A minibinder for the cobalt import protein CbiO 2

The surface in question lies on the cobalt import ATP-binding protein CbiO 2 of Negativibacillus massiliensis: two largely hydrophobic strands, a glycine-rich loop and neighbouring helices. Our 66-residue minibinder slots its first strand between the target's two, with its helices and a short second strand alongside. All structures and binding outcomes here are computed predictions, not measurements.

Target: MSDMISVQGVRFRYDSESPWAVNGVNVSIRKGEFVAILGANGCGKSTLAKHFNAIMLPDEGTVLVEEMDTRDDNKLYDIRQTVGMVFQNPDNQIVATVVEEDVAFALENLGVPPAEIRTRIDAAMEMAGIFKHRNREPHKLSGGQKQRVAIAGVIAMSPDCLVLDESTAMLDPRGGIR

Starting binder: MSDSKYFNSEKLLHPSAIIYIYEDPNFDGSEEDIAAALERAVRLVGDLFNLSDDQIEILRKRINAR

Modelled complex:
């Protein structure tokens, strides 16, 4: 059975003075799976998820996306094309001043032909329900509409693995005081 | 409505794996909390991909907790 993601003995901390945010984790997610990784506050699951597209690299252990090691610089673009990340706060993912340009951003960086970009982003915006807003400025959209713009950008890349991070610790005052 | 409208002969617009991450200070790991979190994940994915009730039921049977 082929893995989509393999996490092997991974430890990670934000700096040498911090406690381990991820501490010796082993997990496999196979192709075809729909997996929920659930936990209480501060257990490091959101931090772990950031390893899945190489936003973070392990201090110890190994993360494979399919068979690509996230520490292999030559595979970085392939890994980030394979794993699409959607975070709860869309302001961190939106980079352009026009919705459709934001949705197209990653495809343009890959050098995808313009006609193909048009087809893929229109389909992605339709799927995410924000096509009618394609010519607007993202700053003028509601939070929910901004999230759909971020989602459309991820969908347009046609990732093989989709990661949805709905952790509430940063937004909940009770969870955020720690 | 069929998800095939989002495919072309060269590319697929669907993921083969979906990972839902949820951390909540009030999550206690009980079967009830797990079931509620799994249902949230299924509903979120169903909404994102405009899935039918039959497709949502397939997701509900497919989802596992780790």

Each mutant is compared with the reference, the best design so far. Mutations are always in the binder; residues in three-letter form are the target's unless marked otherwise.

Binder Ala17 touches Met4 and Cys161, and binder Arg66 forms a salt bridge with Glu33. Is changing alanine 17 to asparagine and arginine 66 to glutamine likely to strengthen binding?

Result: No, it is predicted to weaken it. The asparagine adds hydrogen bonds to target backbone, but the salt bridge and the second strand's pairing disappear, probably outweighing that gain.

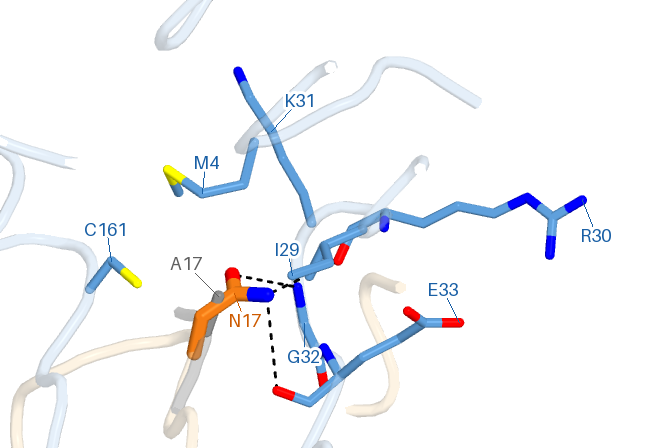
Alanine 17 (gray) to asparagine (orange), with target Met4, Arg30, Gly32 and Glu33 (blue). Each close-up shows one of several predicted models, with close polar atoms joined by dashes; some don't hold up in repeat predictions, and the text doesn't count them.

Binder Tyr6 rests on Met127, while binder Ala65 grazes Ala36 and Leu38. Would a mutant with tyrosine 6 to lysine and alanine 65 to glycine be preferred?

Result: No, the reference is predicted to bind better. The lysine finds no lasting partner, and glycine may loosen the second strand.

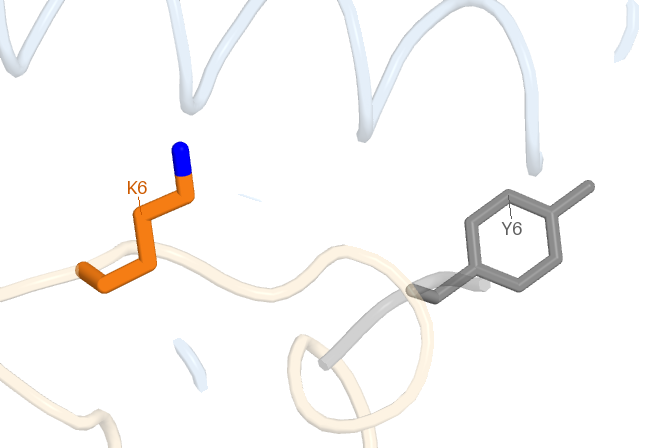
Tyrosine 6 to lysine, with the old binder laid onto the new pose.

Binder Glu23 hydrogen-bonds to the backbone of Gly44, Lys45 and Ser46; binder Ala41 meets Phe34. True or false: glutamate 23 to isoleucine with alanine 41 to leucine would boost affinity.

Result: False; predicted affinity falls sharply. Isoleucine cannot make those bonds, and the leucine loses Phe34. Backbone amides in such loops often cradle an anion, which may explain a preference for glutamate.

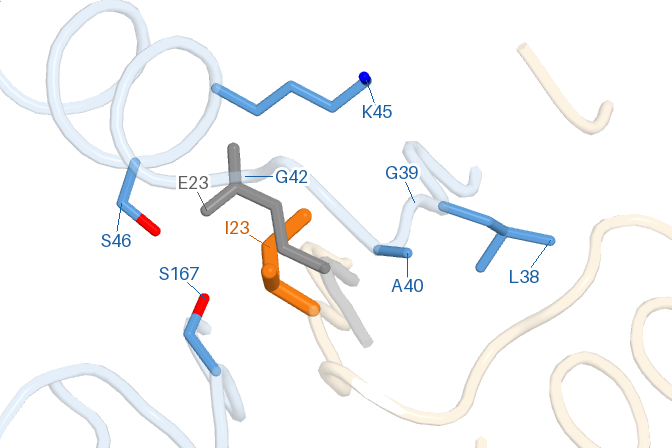
Glutamate 23 to isoleucine, near target Gly39, Lys45 and Ser46.

Binder Ile18 and Ile63 both lie against Phe34. Are isoleucine 18 to phenylalanine and isoleucine 63 to methionine, with the loop-binding glutamate 23 to glutamine, likely to help?

Result: No, modelled binding is far weaker. Both larger side chains keep Phe34, but the glutamine trades the loop's backbone for Ser46 and Asp165. Pairing with Gly39 also goes, suggesting that the strand's end frays.

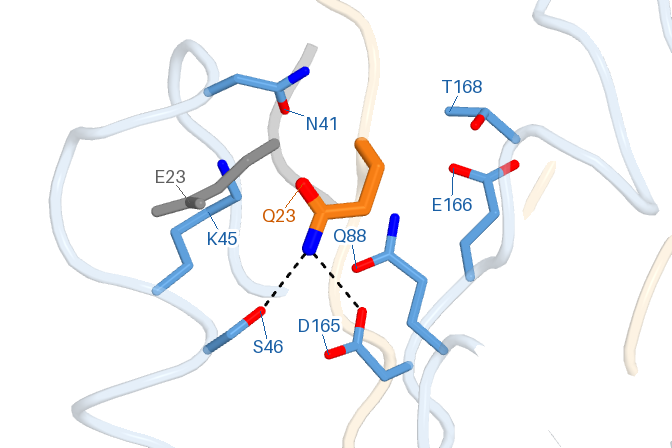
Glutamate 23 to glutamine, near target Ser46, Asp165 and Glu166.

Binder Val42 only brushes Phe34. Would valine 42 to isoleucine, again with glutamate 23 to glutamine at the loop, beat the reference?

Result: No, the prediction favors the reference. The isoleucine still only brushes Phe34, while the glutamine retains just part of the loop's hydrogen bonding. Lost charge is the likelier cause.

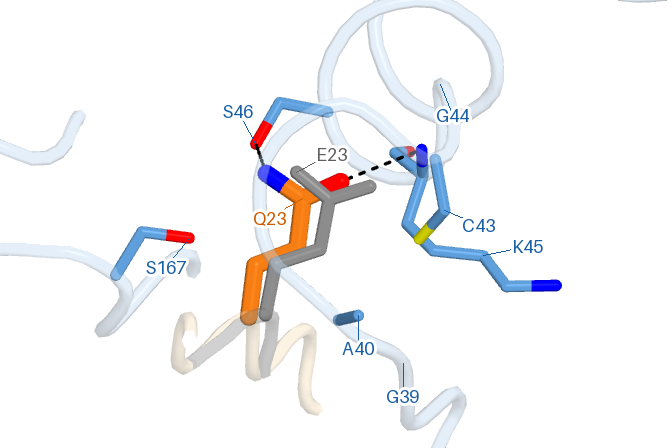
Glutamate 23 to glutamine, near target Cys43, Lys45 and Ser46.

Binder Ala17 adjoins Met4, binder Ile18 touches Phe34, and binder Leu44 covers Leu164 and Glu166. True or false: alanine 17 to threonine, isoleucine 18 to leucine and leucine 44 to glutamate would raise affinity.

Result: False; computed affinity stays about level. The threonine bonds to Gly32's backbone and the new leucine reaches Leu162, perhaps offsetting the contacts that position 44 surrenders.

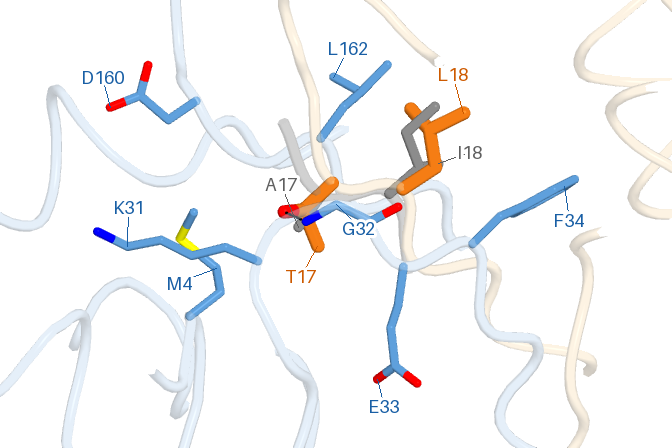
Alanine 17 to threonine and isoleucine 18 to leucine, near target Gly32, Phe34 and Leu162.

Binder Phe27 lies over Leu38 and Gly39, and binder Arg66 pairs with Glu33. Are phenylalanine 27 to leucine and arginine 66 to tyrosine likely to tighten binding?

Result: No, they are expected to weaken it. The leucine keeps both neighbours and the tyrosine meets Val27, Val35 and Ile37, which may not repay the lost salt bridge.

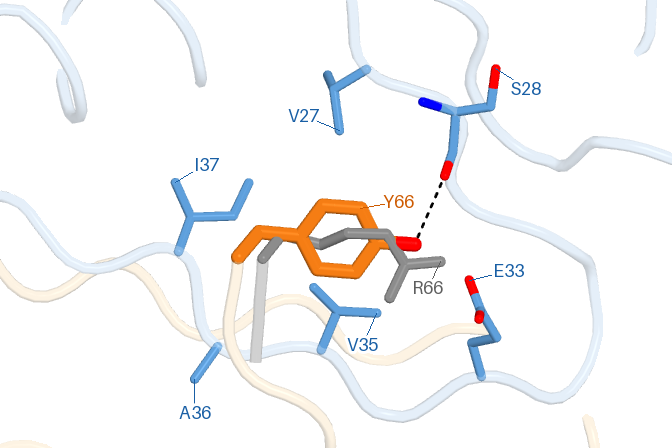
Arginine 66 to tyrosine, near target Val27, Glu33 and Val35.

Binder Ser9 has no stable partner; binder Ser16 hydrogen-bonds with Gly32 and Asp160. Would serine 9 to leucine with serine 16 to threonine be preferred?

Result: Yes, this mutant is predicted to bind better and becomes the reference. The leucine reaches Met127, and the threonine exchanges its hydrogen bonds for contact with Cys161 and Leu162. Binder Phe7 now meets Met127 and Ile155, so greater hydrophobic burial plausibly helps.

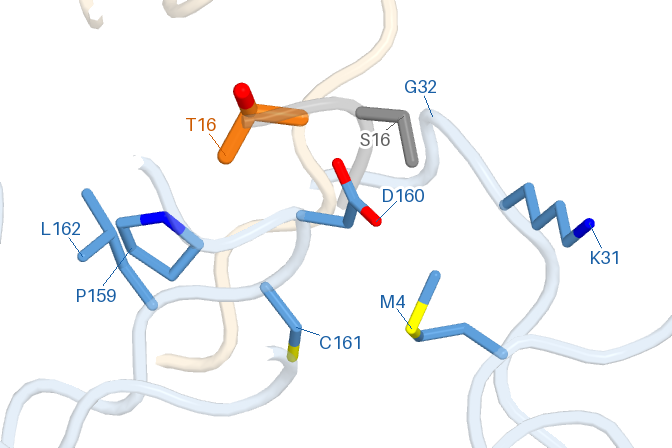
Serine 16 to threonine, near target Asp160, Cys161 and Leu162.

Through their backbones, binder Ser4 bonds to Ser158 and binder Pro15 to Gly32. True or false: serine 4 to glutamine with proline 15 to glycine would boost affinity.

Result: True, predicted affinity rises, and both mutations are carried forward. Both new residues merely skim the target, so the contacts do not explain the gain.

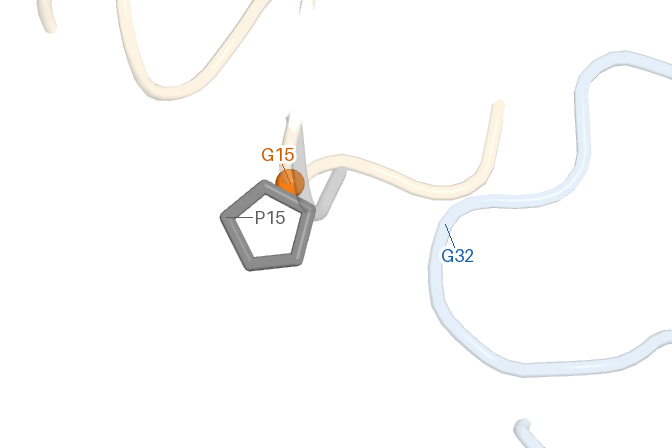
Proline 15 to glycine, beside target Gly32.

Binder Asn8 grazes Met127, and binder Ala17 sits against Met4 and Cys161. Are asparagine 8 to phenylalanine and alanine 17 to serine likely to strengthen binding?

Result: No, the prediction is roughly neutral, and the reference stands. The ring engages Met127 and Ile155, and the serine bonds to target backbone. Binder Lys5 and Tyr6 lose contacts, possibly cancelling the benefit.

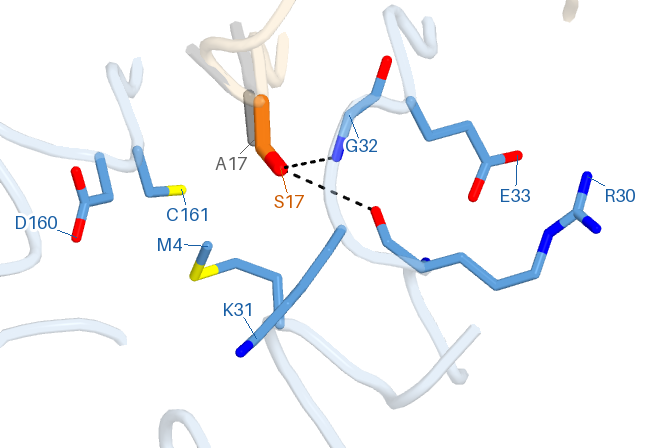
Alanine 17 to serine, near target Met4, Arg30 and Gly32.

Binder Asn8 still grazes Met127, binder Arg62 bonds to Gly32, and binder Asn64 pairs with Phe34 and Ala36. Would asparagine 8 to phenylalanine, arginine 62 to asparagine and asparagine 64 to lysine be preferred?

Result: Yes, modelled binding improves, making this the reference. The ring now nestles among Arg120, Ala123, Ala124, Ile155 and Ala156. The lysine preserves the backbone pairing, while position 62 loses its bond. Burying the ring may drive the gain, though no mutant isolates it.

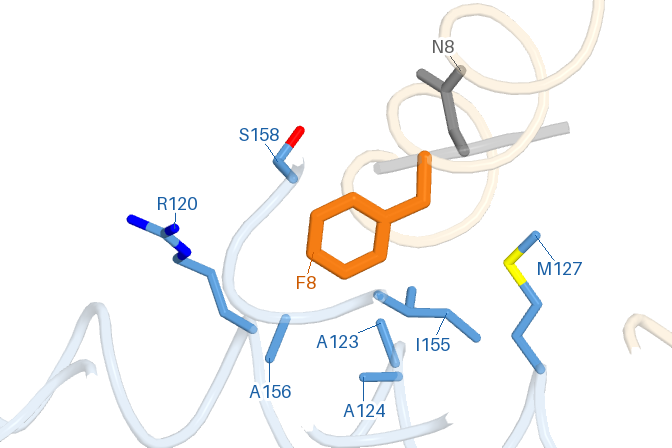
Asparagine 8 to phenylalanine, among target Arg120, Ala123, Ala124 and Ile155.

Binder Ile19 sits among Ile29, Ile37, Phe52 and Val163, while binder Glu23 holds the backbone of Lys45 and Ser46. True or false: isoleucine 19 to arginine with glutamate 23 to lysine would raise affinity.

Result: False; computed affinity drops steeply. The arginine loses Ile37 and Phe52, and the lysine leaves the loop's backbone for a salt bridge with Asp165. Charge in a hydrophobic pocket probably compounds the loss of glutamate.

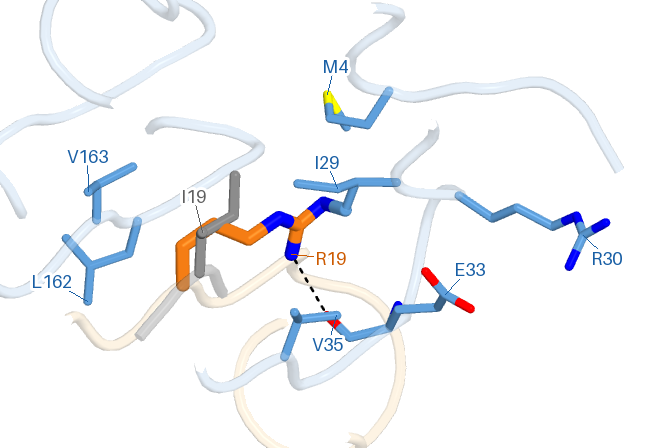
Isoleucine 19 to arginine, near target Ile29, Val35 and Val163.

Binder Tyr20 hydrogen-bonds to Glu166, and binder Arg40 forms a salt bridge with it. Are tyrosine 20 to arginine and arginine 40 to alanine likely to help?

Result: No, predicted binding is about the same. The alanine loses touch, but the new arginine bonds to the backbone of Leu164 and Asp165, perhaps an even trade.

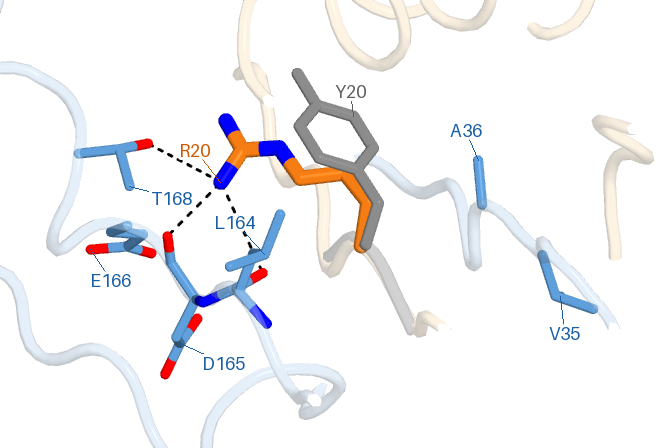
Tyrosine 20 to arginine, near target Leu164, Asp165 and Glu166.

Binder Thr16 touches Asp160 and Cys161; binder Ile21 fits among Ile37, Lys45 and Ala49. Would threonine 16 to lysine with isoleucine 21 to tryptophan be preferred?

Result: No, the reference is predicted to bind far better. The lysine gains a salt bridge with Asp160, but position 21 loses backbone pairing with Glu166 and binder Gln4 loses its helix contacts. Tryptophan is probably too bulky.

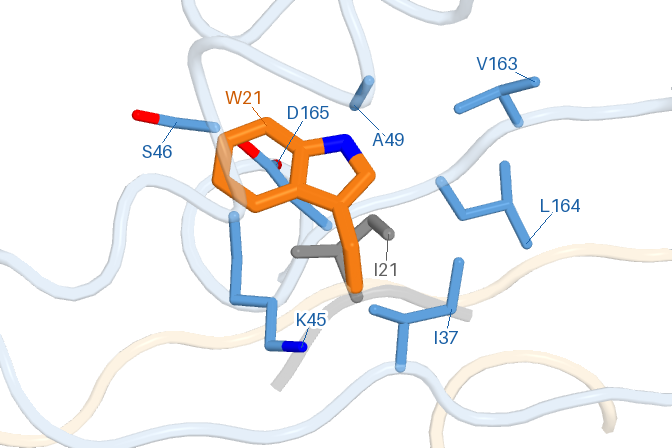
Isoleucine 21 to tryptophan, near target Ile37, Lys45 and Ala49.

Binder Glu23 grips the backbone at Lys45, and binder Leu59 leans on Phe34. True or false: glutamate 23 to histidine with leucine 59 to alanine would boost affinity.

Result: False; expected affinity falls a long way. The histidine bonds to Ser46 and Asp165 but releases the loop's backbone, again suggesting a need for carboxylate. The alanine still meets Phe34, presumably covering less.

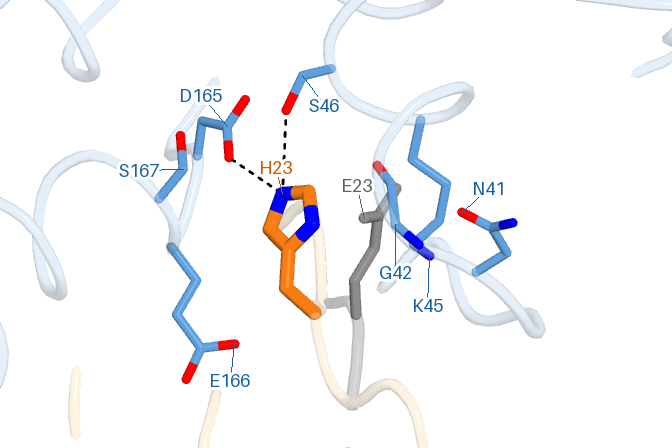
Glutamate 23 to histidine, near target Ser46, Asp165 and Glu166.

Binder Ala17 adjoins Met4 and Cys161, and binder Asn50 bonds to Met127's backbone. Are alanine 17 to arginine and asparagine 50 to methionine likely to strengthen binding?

Result: No, they are predicted to weaken it greatly. The arginine reaches Ile29, Lys31 and Glu33 but may crowd the site, while the methionine forfeits the hydrogen bond.

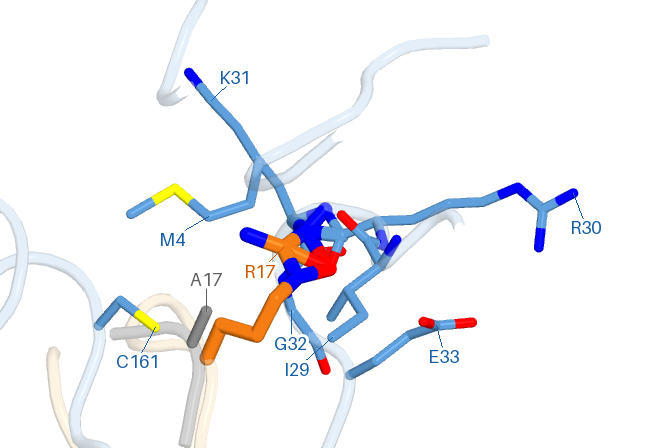
Alanine 17 to arginine, near target Met4, Ile29 and Glu33.

Binder Ile18 contacts Phe34, and binder Phe27 covers Leu38 and Gly39. Would isoleucine 18 to serine with phenylalanine 27 to isoleucine be preferred?

Result: No, the reference binds far better in the prediction. Both positions keep their partners, though the binder's first helix sheds contacts. The smaller side chains probably bury less hydrophobic surface.

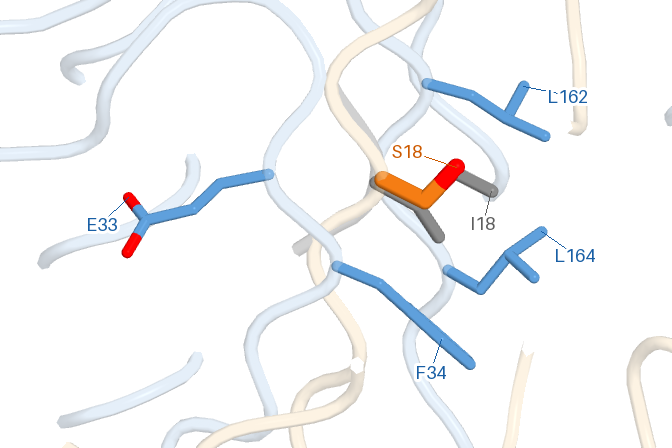
Isoleucine 18 to serine, near target Phe34, Leu162 and Leu164.

The best design carries serine 4 to glutamine, asparagine 8 to phenylalanine, serine 9 to leucine, proline 15 to glycine, serine 16 to threonine, arginine 62 to asparagine and asparagine 64 to lysine. It is predicted to bind far better than the start, with a confidently modelled interface.

Final binder: MSDQKYFFLEKLLHGTAIIYIYEDPNFDGSEEDIAAALERAVRLVGDLFNLSDDQIEILRKNIKAR

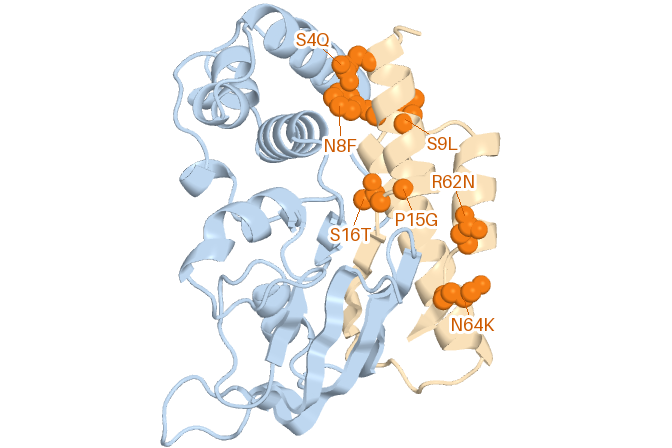
The final complex, target pale blue and binder pale orange, with side chains that differ from the start as orange spheres.

What, then, does this target want? The predictions favor a binder strand, positions 17 to 23, paired along both edges. They prefer a small residue at 17, aliphatic side chains at 18, 19 and 21, and glutamate at 23 for the loop's backbone; position 20 can accommodate tyrosine or arginine. Around the strand, they favor phenylalanine at 27, arginine at 66 facing Glu33, and hydrophobic residues at 8 and 9 against the helices bearing Met127 and Ile155.

Because the mutations come in groups, each preference is an inference. Still, the predictions argue against replacing the glutamate at 23, putting arginine at 17 or 19, forcing tryptophan into 21, or shrinking 18 to serine.